# A Minibinder Against Monooxygenase CPUR_05417

One lysine stood out on the target, held between two of the binder's aspartates in the starting model. It belonged to a helix of monooxygenase CPUR_05417 from Claviceps, and its partner was a 65-residue minibinder. All structures and effects on binding here were computed, presumably reasonable guesses but never measured.

Target sequence: MSPPAEIQADTLKRFIAGWGGWTMESFFATLSDDFTQKPLPLSCGEPARGREQLYPLLSSLMTMMTNFKLTIHNTIHDPSNKAAVVYAVADGDTPFGPYHNEQAVFIWFNSKGDKVDRIEELFDTAFMAEFKPKFKKWALENPGAAAGRPPPANTST

Starting binder: QEEIDLDNATDEELDRLMVEQIKDMEKQVKESGDYNSPESKRILNEIYFYYYALKIFGTSKVKLQ

The two are predicted to dock like this:
């Protein structure tokens, strides 16, 4: 059996690859059953979210955002604390403008190190402050398009 | 139906309008009488997307029920 640090490093590599793969299946592949995600900064005041709360959001975002590109700038792994931090830029195209989120993602592994239990994502708030109104305006201007989107599913093709 | 200039709407006005859109979608599902139909599931997914976007991107004071 590999040491816990090597198992964690493999899990981290697979998590990053799954995130960059930009499908529901690839993103959730390395996540534990009790996985939670919490948006940062803390001042946004949002609680941690479980898989069922995230699933419809990510499914809709993955439908709307095309040409997704994840660029990793730094990775720091702290094996003794079963934790890592990834500094990355996520780019993509949406119907309401280009997406560009420079972010830090804090990651915690499960006790075995073979799954990700928890993440906390620091979003680029300056970008989001401009991007969110564009999304909201687009959604209000295109109610038929929003209502007509396919439901999320593992089997969608 | 209120006509608002979306290009000049405040973020609070946009949030209010999105809540109104969500309620309209909930009414459509309720009037269909079948929460499990493909059309209702599609609408419910859009409701959850708007709700989640309001919780992350809008004000935390907006309630959906």
């Amino acid at each position: 059996m590999s040491p816990p640090a090597e198992i964690q490093a493999d899990t981290l590599k697979r998590f990053i690859a799954g995130w960059g793969g930009w499908t529901m299946e690839s993103f959730f592949a390395t996540l534990s059953d009790d996985f939670t995600q919490k948006p940062l900064p803390l001042s946004c005041g949002e609680p941690a979210r479980g898989r069922e709360q995230l699933y419809p959001l990510l499914s809709s975002l993955m439908t709307m955002m095309t040409n997704f590109k994840l660029t990793i700038h730094n990775t720091i792994h702290d094996p003794s604390n079963k934790a890592a931090v990834v500094y990355a830029v996520a780019d993509g195209d949406t119907p309401f403008g280009p997406y560009h989120n420079e972010q830090a993602v804090f990651i915690w592994f499960n006790s075995k190190g073979d799954k990700v239990d928890r993440i906390e994502e620091l979003f680029d708030t300056a970008f989001m402050a401009e991007f969110k109104p564009k999304f909201k305006k687009w959604a209000l201007e295109n109610p038929g398009a929003a209502a007509g989107r396919p439901p999320p599913a593992n089997t969608s093709t | 139906q209120e006509e608002i200039d979306l290009d000049n709407a405040t973020d609070e006005e946009l949030d209010r309008l999105m809540v109104e859109q969500i309620k309209d979608m909930e009414k459509q599902v309720k009037e269909s009488g079948d929460y499990n139909s493909p059309e209702s599931k599609r609408i419910l997914n859009e409701i959850y997307f708007y709700y989640y976007a309001l919780k992350i991107f809008g004000t935390s004071k907006v309630k959906l029920q």

The binder's first helix lay against that lysine, Lys136, and the target's Leu140. Its second helix and the following loop reached the target's Leu57, Met64 and Phe135. Each mutant was built on the current lead and compared with it.

## The second helix and its loop

The first mutant changed tyrosine 50 to aspartate and isoleucine 56 to glutamate, and was predicted to harm binding. Tyr50 had hydrogen-bonded to the backbone of the target's Ala139, while Ile56 had rested on the target's Arg49 and Leu57. No reliable pose emerged, perhaps because charges suited these packing positions poorly.

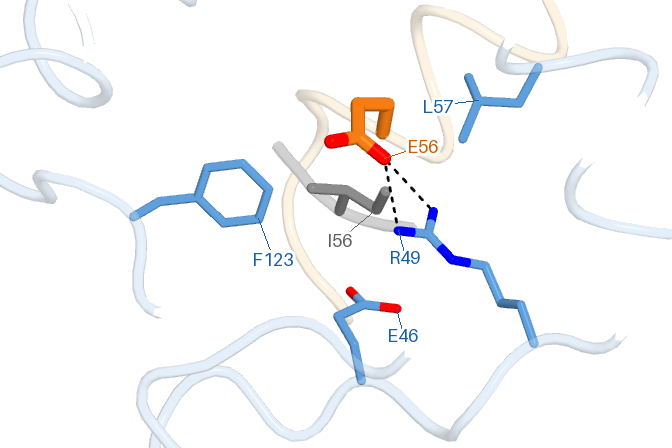
Isoleucine 56 to glutamate near the target's Glu46, Arg49, Leu57 and Phe123, with the old side chain gray, the new one orange and target residues blue. Dashes in these pictures mark polar contacts in a single prediction; the text counts only contacts that most of the models share.

For phenylalanine 49 to alanine with phenylalanine 57 to methionine, the prediction was no change in affinity. The binder shifted, and position 49 traded the target's Ser60, Met64 and Phe135 for Ala146. Position 57 left the target's Lys132 for Tyr99, Phe123 and Met128, so new packing may have offset the losses.

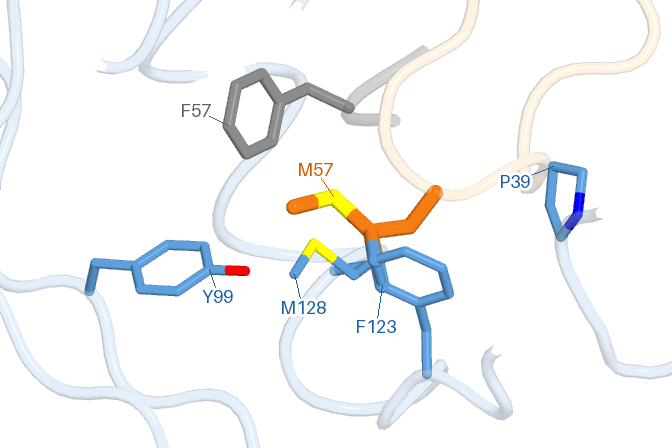
Phenylalanine 57 to methionine, overlaid in the new pose, with the target's Pro39, Tyr99, Phe123 and Met128.

Leucine 17 to alanine with phenylalanine 57 to serine left modelled binding flat. Ala17 still reached the target's Leu140, and Ser57 settled on its Met128. The pose moved and neighboring residues found new contacts, possibly compensating for the missing ring.

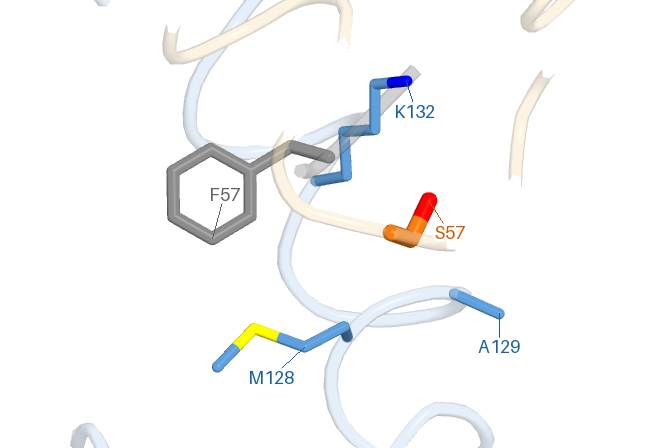
Phenylalanine 57 to serine, overlaid in the new pose, with the target's Met128, Ala129 and Lys132.

Tyrosine 48 to tryptophan with phenylalanine 49 to valine was predicted to be beneficial. Tyr48 had lacked a consistent partner, but the larger tryptophan spread over the target's Arg49, Gln53, Pro56 and Leu57 and hydrogen-bonded to the Gln53 backbone. Val49 met the target's Leu57 and Ser60 as the binder moved. Either edit could have helped, and both were carried forward.

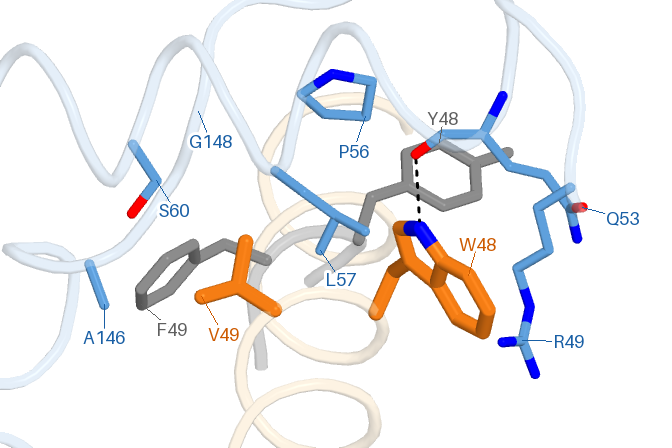
Tyrosine 48 to tryptophan and phenylalanine 49 to valine, with target residues including Gln53, Pro56, Leu57 and Ser60.

## Across both helices

With leucine 14 to asparagine and tyrosine 52 to phenylalanine, predicted affinity declined steeply. Leu14 had lain against the target's Pro133, Lys136 and Lys137, and Tyr52 against its Leu57. The mutant could not be placed with confidence. Putting a polar amide on a packing face seemed the harsher change, but neither edit was tested alone.

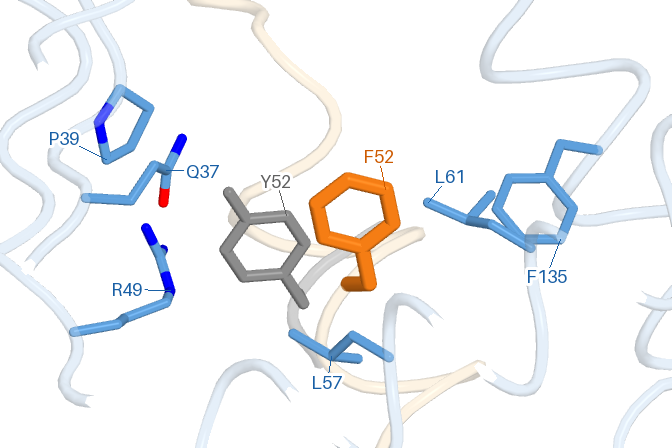
Tyrosine 52 to phenylalanine, with target residues including Arg49, Leu57, Leu61 and Phe135.

Given leucine 6 to valine and aspartate 15 to tyrosine, the binder was expected to bind much worse. Leu6 had covered the target's Lys137, Leu140 and Glu141, and Asp15 had formed a salt bridge with its Lys136. Valine had less reach, tyrosine had no charge, and no dependable pose remained.

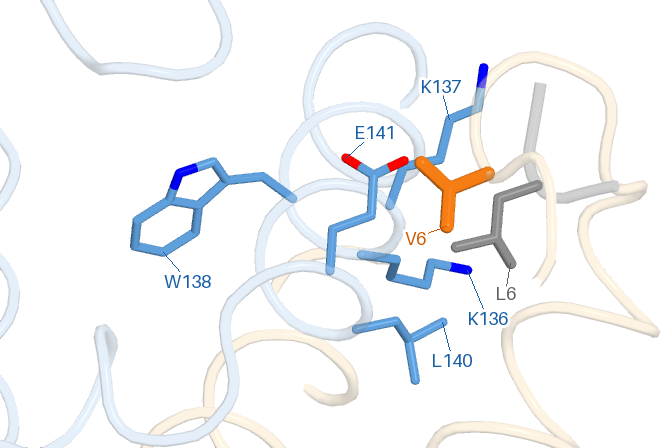
Leucine 6 to valine, overlaid in the earlier pose, with target residues including Lys137, Leu140 and Glu141.

Aspartate 11 to phenylalanine with leucine 54 to phenylalanine was very harmful to computed binding. Asp11 had supplied the other salt bridge to the target's Lys136, which Leu54 had only brushed. Again the pose was uncertain, and either the lost charge or the added bulk could have been responsible.

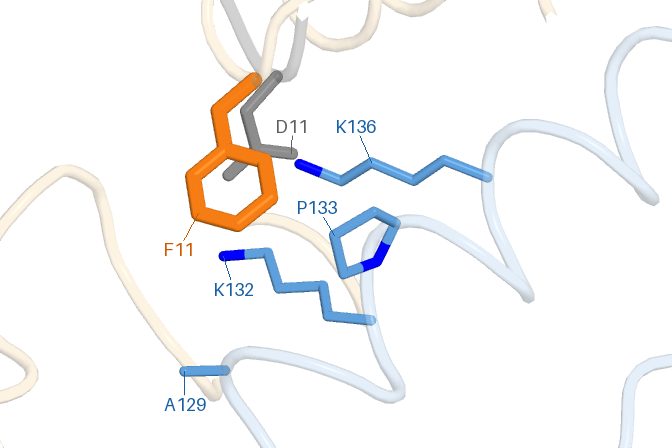
Aspartate 11 to phenylalanine, with the target's Ala129, Lys132, Pro133 and Lys136.

## Along the second helix

For lysine 55 to glutamate with serine 60 to glycine, the prediction was a loss of affinity. Lys55 had paired with the target's Glu46, and reversing its charge removed that salt bridge, leaving a backbone hydrogen bond to the target's Arg49. The binder's Ser60 had scarcely made contact, though glycine might have loosened the loop.

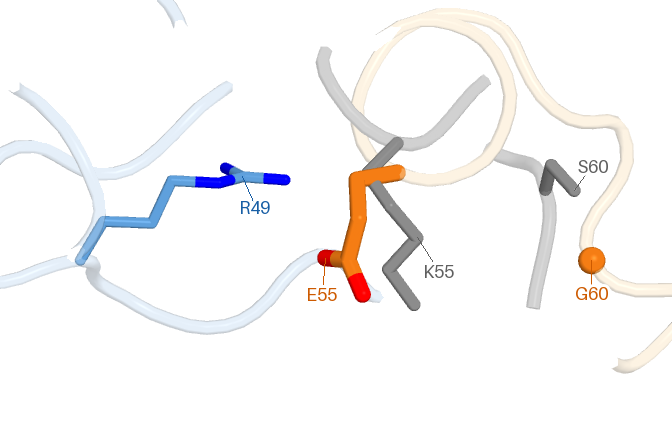
Lysine 55 to glutamate and serine 60 to glycine, overlaid in the new pose, with the target's Arg49.

Tyrosine 52 to alanine, by itself, raised modelled binding. The tyrosine had leaned on the target's Leu57, whereas the alanine met its Phe135. In the shifted pose, the binder's Tyr50 gained the target's Leu140 and the binder's Ala53 gained Lys136, although Trp48 lost its hydrogen bond. Removing the ring apparently let the helix seat better, and this mutant became the current lead.

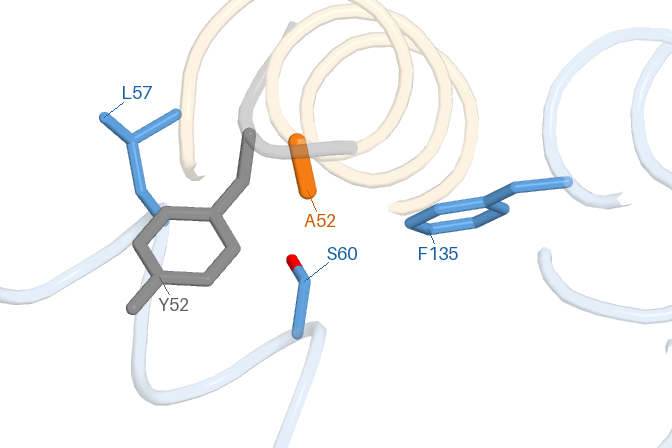
Tyrosine 52 to alanine, overlaid in the new pose, with the target's Leu57, Ser60 and Phe135.

Tyrosine 50 to leucine with glycine 58 to histidine was predicted to be strongly detrimental. Leu50 still touched the target's Ala139 but lost both the hydrogen bond and the contact with Leu140. His58 hydrogen-bonded to the target's Arg49, while the binder's Ile56 lost its own bond to that residue.

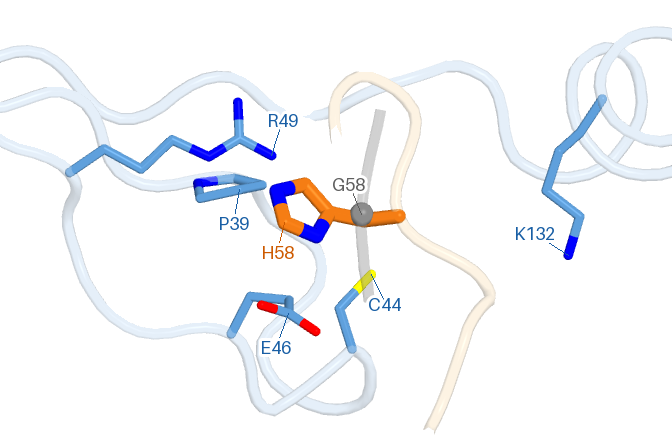
Glycine 58 to histidine, with the target's Pro39, Cys44, Glu46, Arg49 and Lys132.

Tyrosine 50 to valine, alone, brought a sharp decline in predicted affinity. Valine kept no lasting hold on the target's Ala139 or Leu140. Together with the aspartate and leucine mutants, this suggested that the position needed tyrosine's reach, its hydroxyl, or both.

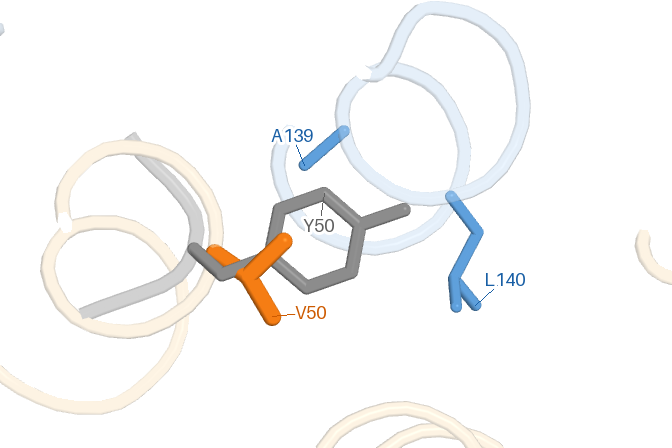
Tyrosine 50 to valine, with the target's Ala139 and Leu140.

With only leucine 54 to phenylalanine, the binder was expected to bind far worse. Both side chains merely grazed the target's Lys136, so direct contacts explained little. However, the binder's Tyr50, Ala52 and Ala53 lost their respective packing on the target's Leu140, Phe135 and Lys136, as though the ring had unseated the helix.

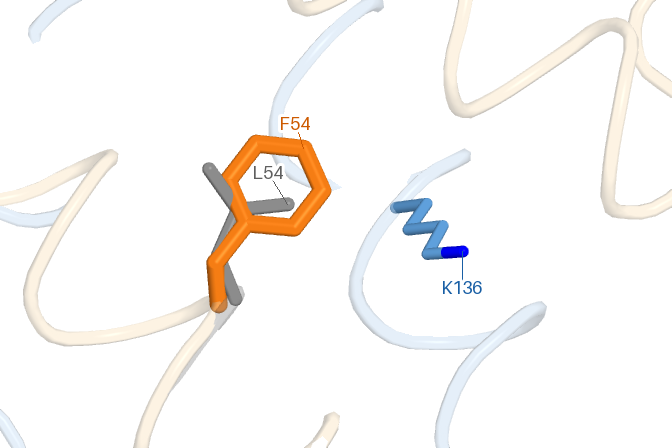
Leucine 54 to phenylalanine, with the target's Lys136.

## Around the target's Leu140 and Pro143

Methionine 18 to phenylalanine with glutamate 46 to lysine badly harmed predicted binding. Phe18 kept methionine's contacts with the target's Lys136 and Leu140 and added Ala139. Lys46 rested on the target's Pro143, which the glutamate had only skimmed. Meanwhile, the binder's Trp48, Ala52 and Ile56 each lost a hydrophobic contact.

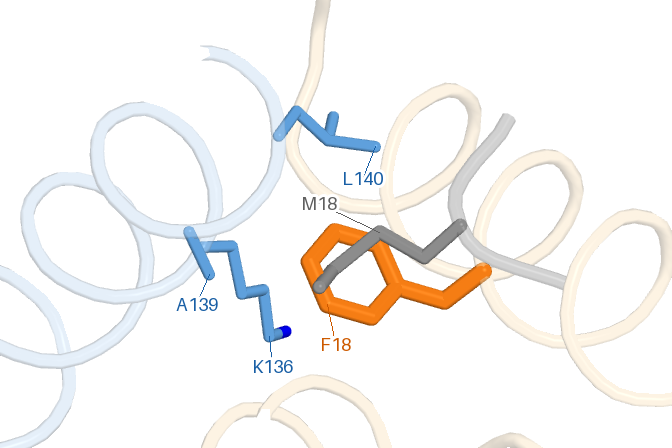
Methionine 18 to phenylalanine, with the target's Lys136, Ala139 and Leu140.

For glutamate 46 to lysine with threonine 59 to valine, the prediction was essentially unchanged affinity. Lys46 again met the target's Pro143, and the previously peripheral position 59 gained a backbone hydrogen bond to its Lys132. The lysine thus seemed tolerable, casting suspicion on Phe18 in the previous mutant.

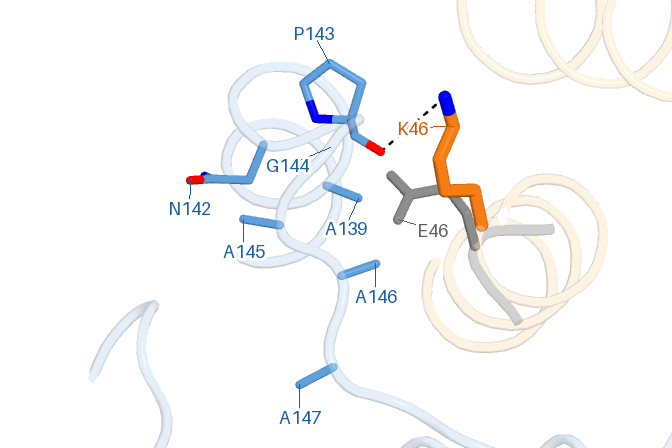
Glutamate 46 to lysine, with the target's Ala139 and Asn142 through Ala147.

Aspartate 24 to arginine with glutamate 46 to isoleucine pushed modelled binding up. Neither residue at position 24 engaged the target consistently. Ile46 packed against the target's Pro143 and Ala147, a nonpolar patch that plausibly suited it better than a carboxylate, though its effect was not isolated. Both edits joined the current lead.

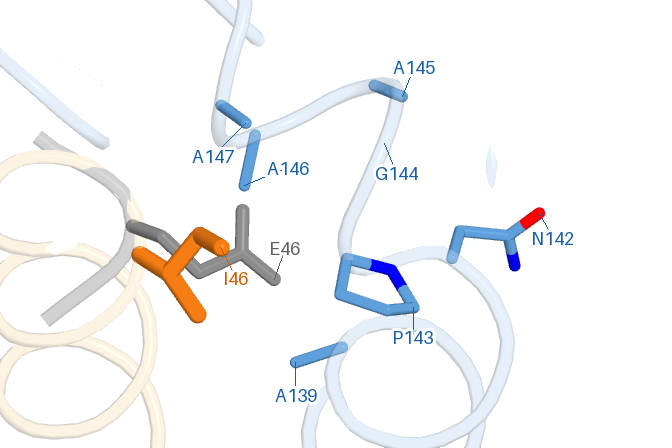
Glutamate 46 to isoleucine, with the target's Ala139 and Asn142 through Ala147.

Arginine 42 to aspartate with alanine 53 to tryptophan was predicted to be severely detrimental. Asp42 gained a salt bridge to the target's Arg149. Position 53, formerly against the target's Phe135 and Lys136, now reached Leu61, Met64 and Phe96 along with Phe135. But the binder shifted, and its Ile46, Tyr50 and Ala52 each lost packing, perhaps displaced by the bulky tryptophan.

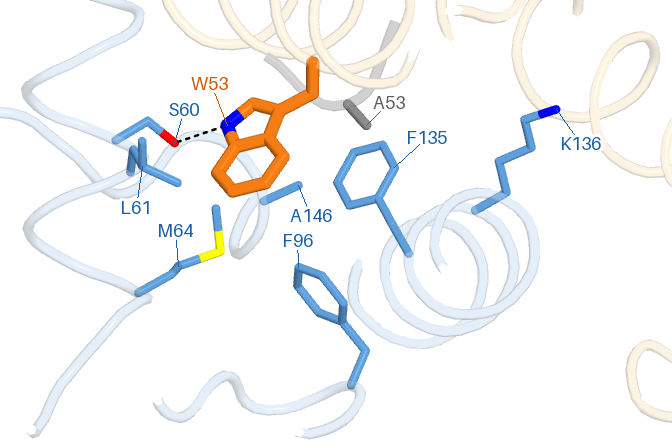
Alanine 53 to tryptophan, with target residues including Leu61, Met64, Phe96 and Phe135.

Leucine 17 to alanine, this time alone, made no real difference to predicted affinity. Both side chains touched the target's Leu140, so leucine's extra length appeared dispensable. The edit was not carried forward.

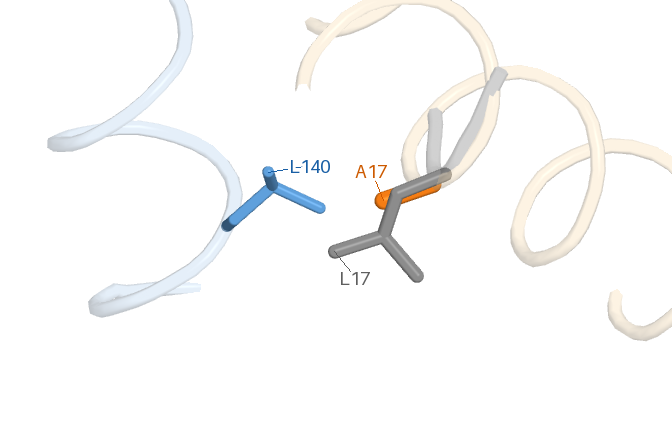
Leucine 17 to alanine, with the target's Leu140.

## The whole interface

The best design combined tyrosine 48 to tryptophan, phenylalanine 49 to valine, tyrosine 52 to alanine, aspartate 24 to arginine and glutamate 46 to isoleucine. Its modelled interface was confident, and its predicted binding far exceeded that of the starting binder.

Final binder: QEEIDLDNATDEELDRLMVEQIKRMEKQVKESGDYNSPESKRILNIIWVYYAALKIFGTSKVKLQ

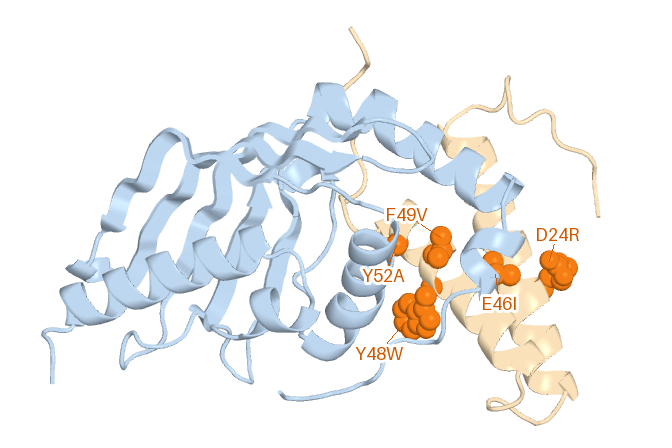
The final complex, with the target pale blue, the binder pale orange and side chains differing from the start as orange spheres.

The predictions favored a second helix with large and small side chains in particular places. The firmest evidence supported the binder's Tyr50 against the target's Ala139 and Leu140, a small residue at binder position 52 by the target's Phe135, and leucine over phenylalanine at 54. Paired edits supported the binder's Trp48 and Val49, the tryptophan lying over the target's Pro56 and Leu57, along with a nonpolar residue at 46 by the target's Pro143 and a small Ala53.

On the first helix and the loop before it, the predictions favored keeping Asp11 and Asp15 beside the target's Lys136, with hydrophobic Leu6, Leu14 and Met18 nearby, although none was changed alone. The binder's Ile56 and Phe57 ended up in the target's hydrophobic surface around Leu61, though position 57 had tolerated substitution early on.

The models disfavored shortening Tyr50, and mutants that removed a charge partner of the target's Lys136, reversed the binder's Lys55 or put rings at binder positions 18, 53 or 54. New contacts brought no predicted gain when they came at the cost of the second helix's fit against the target's Phe135.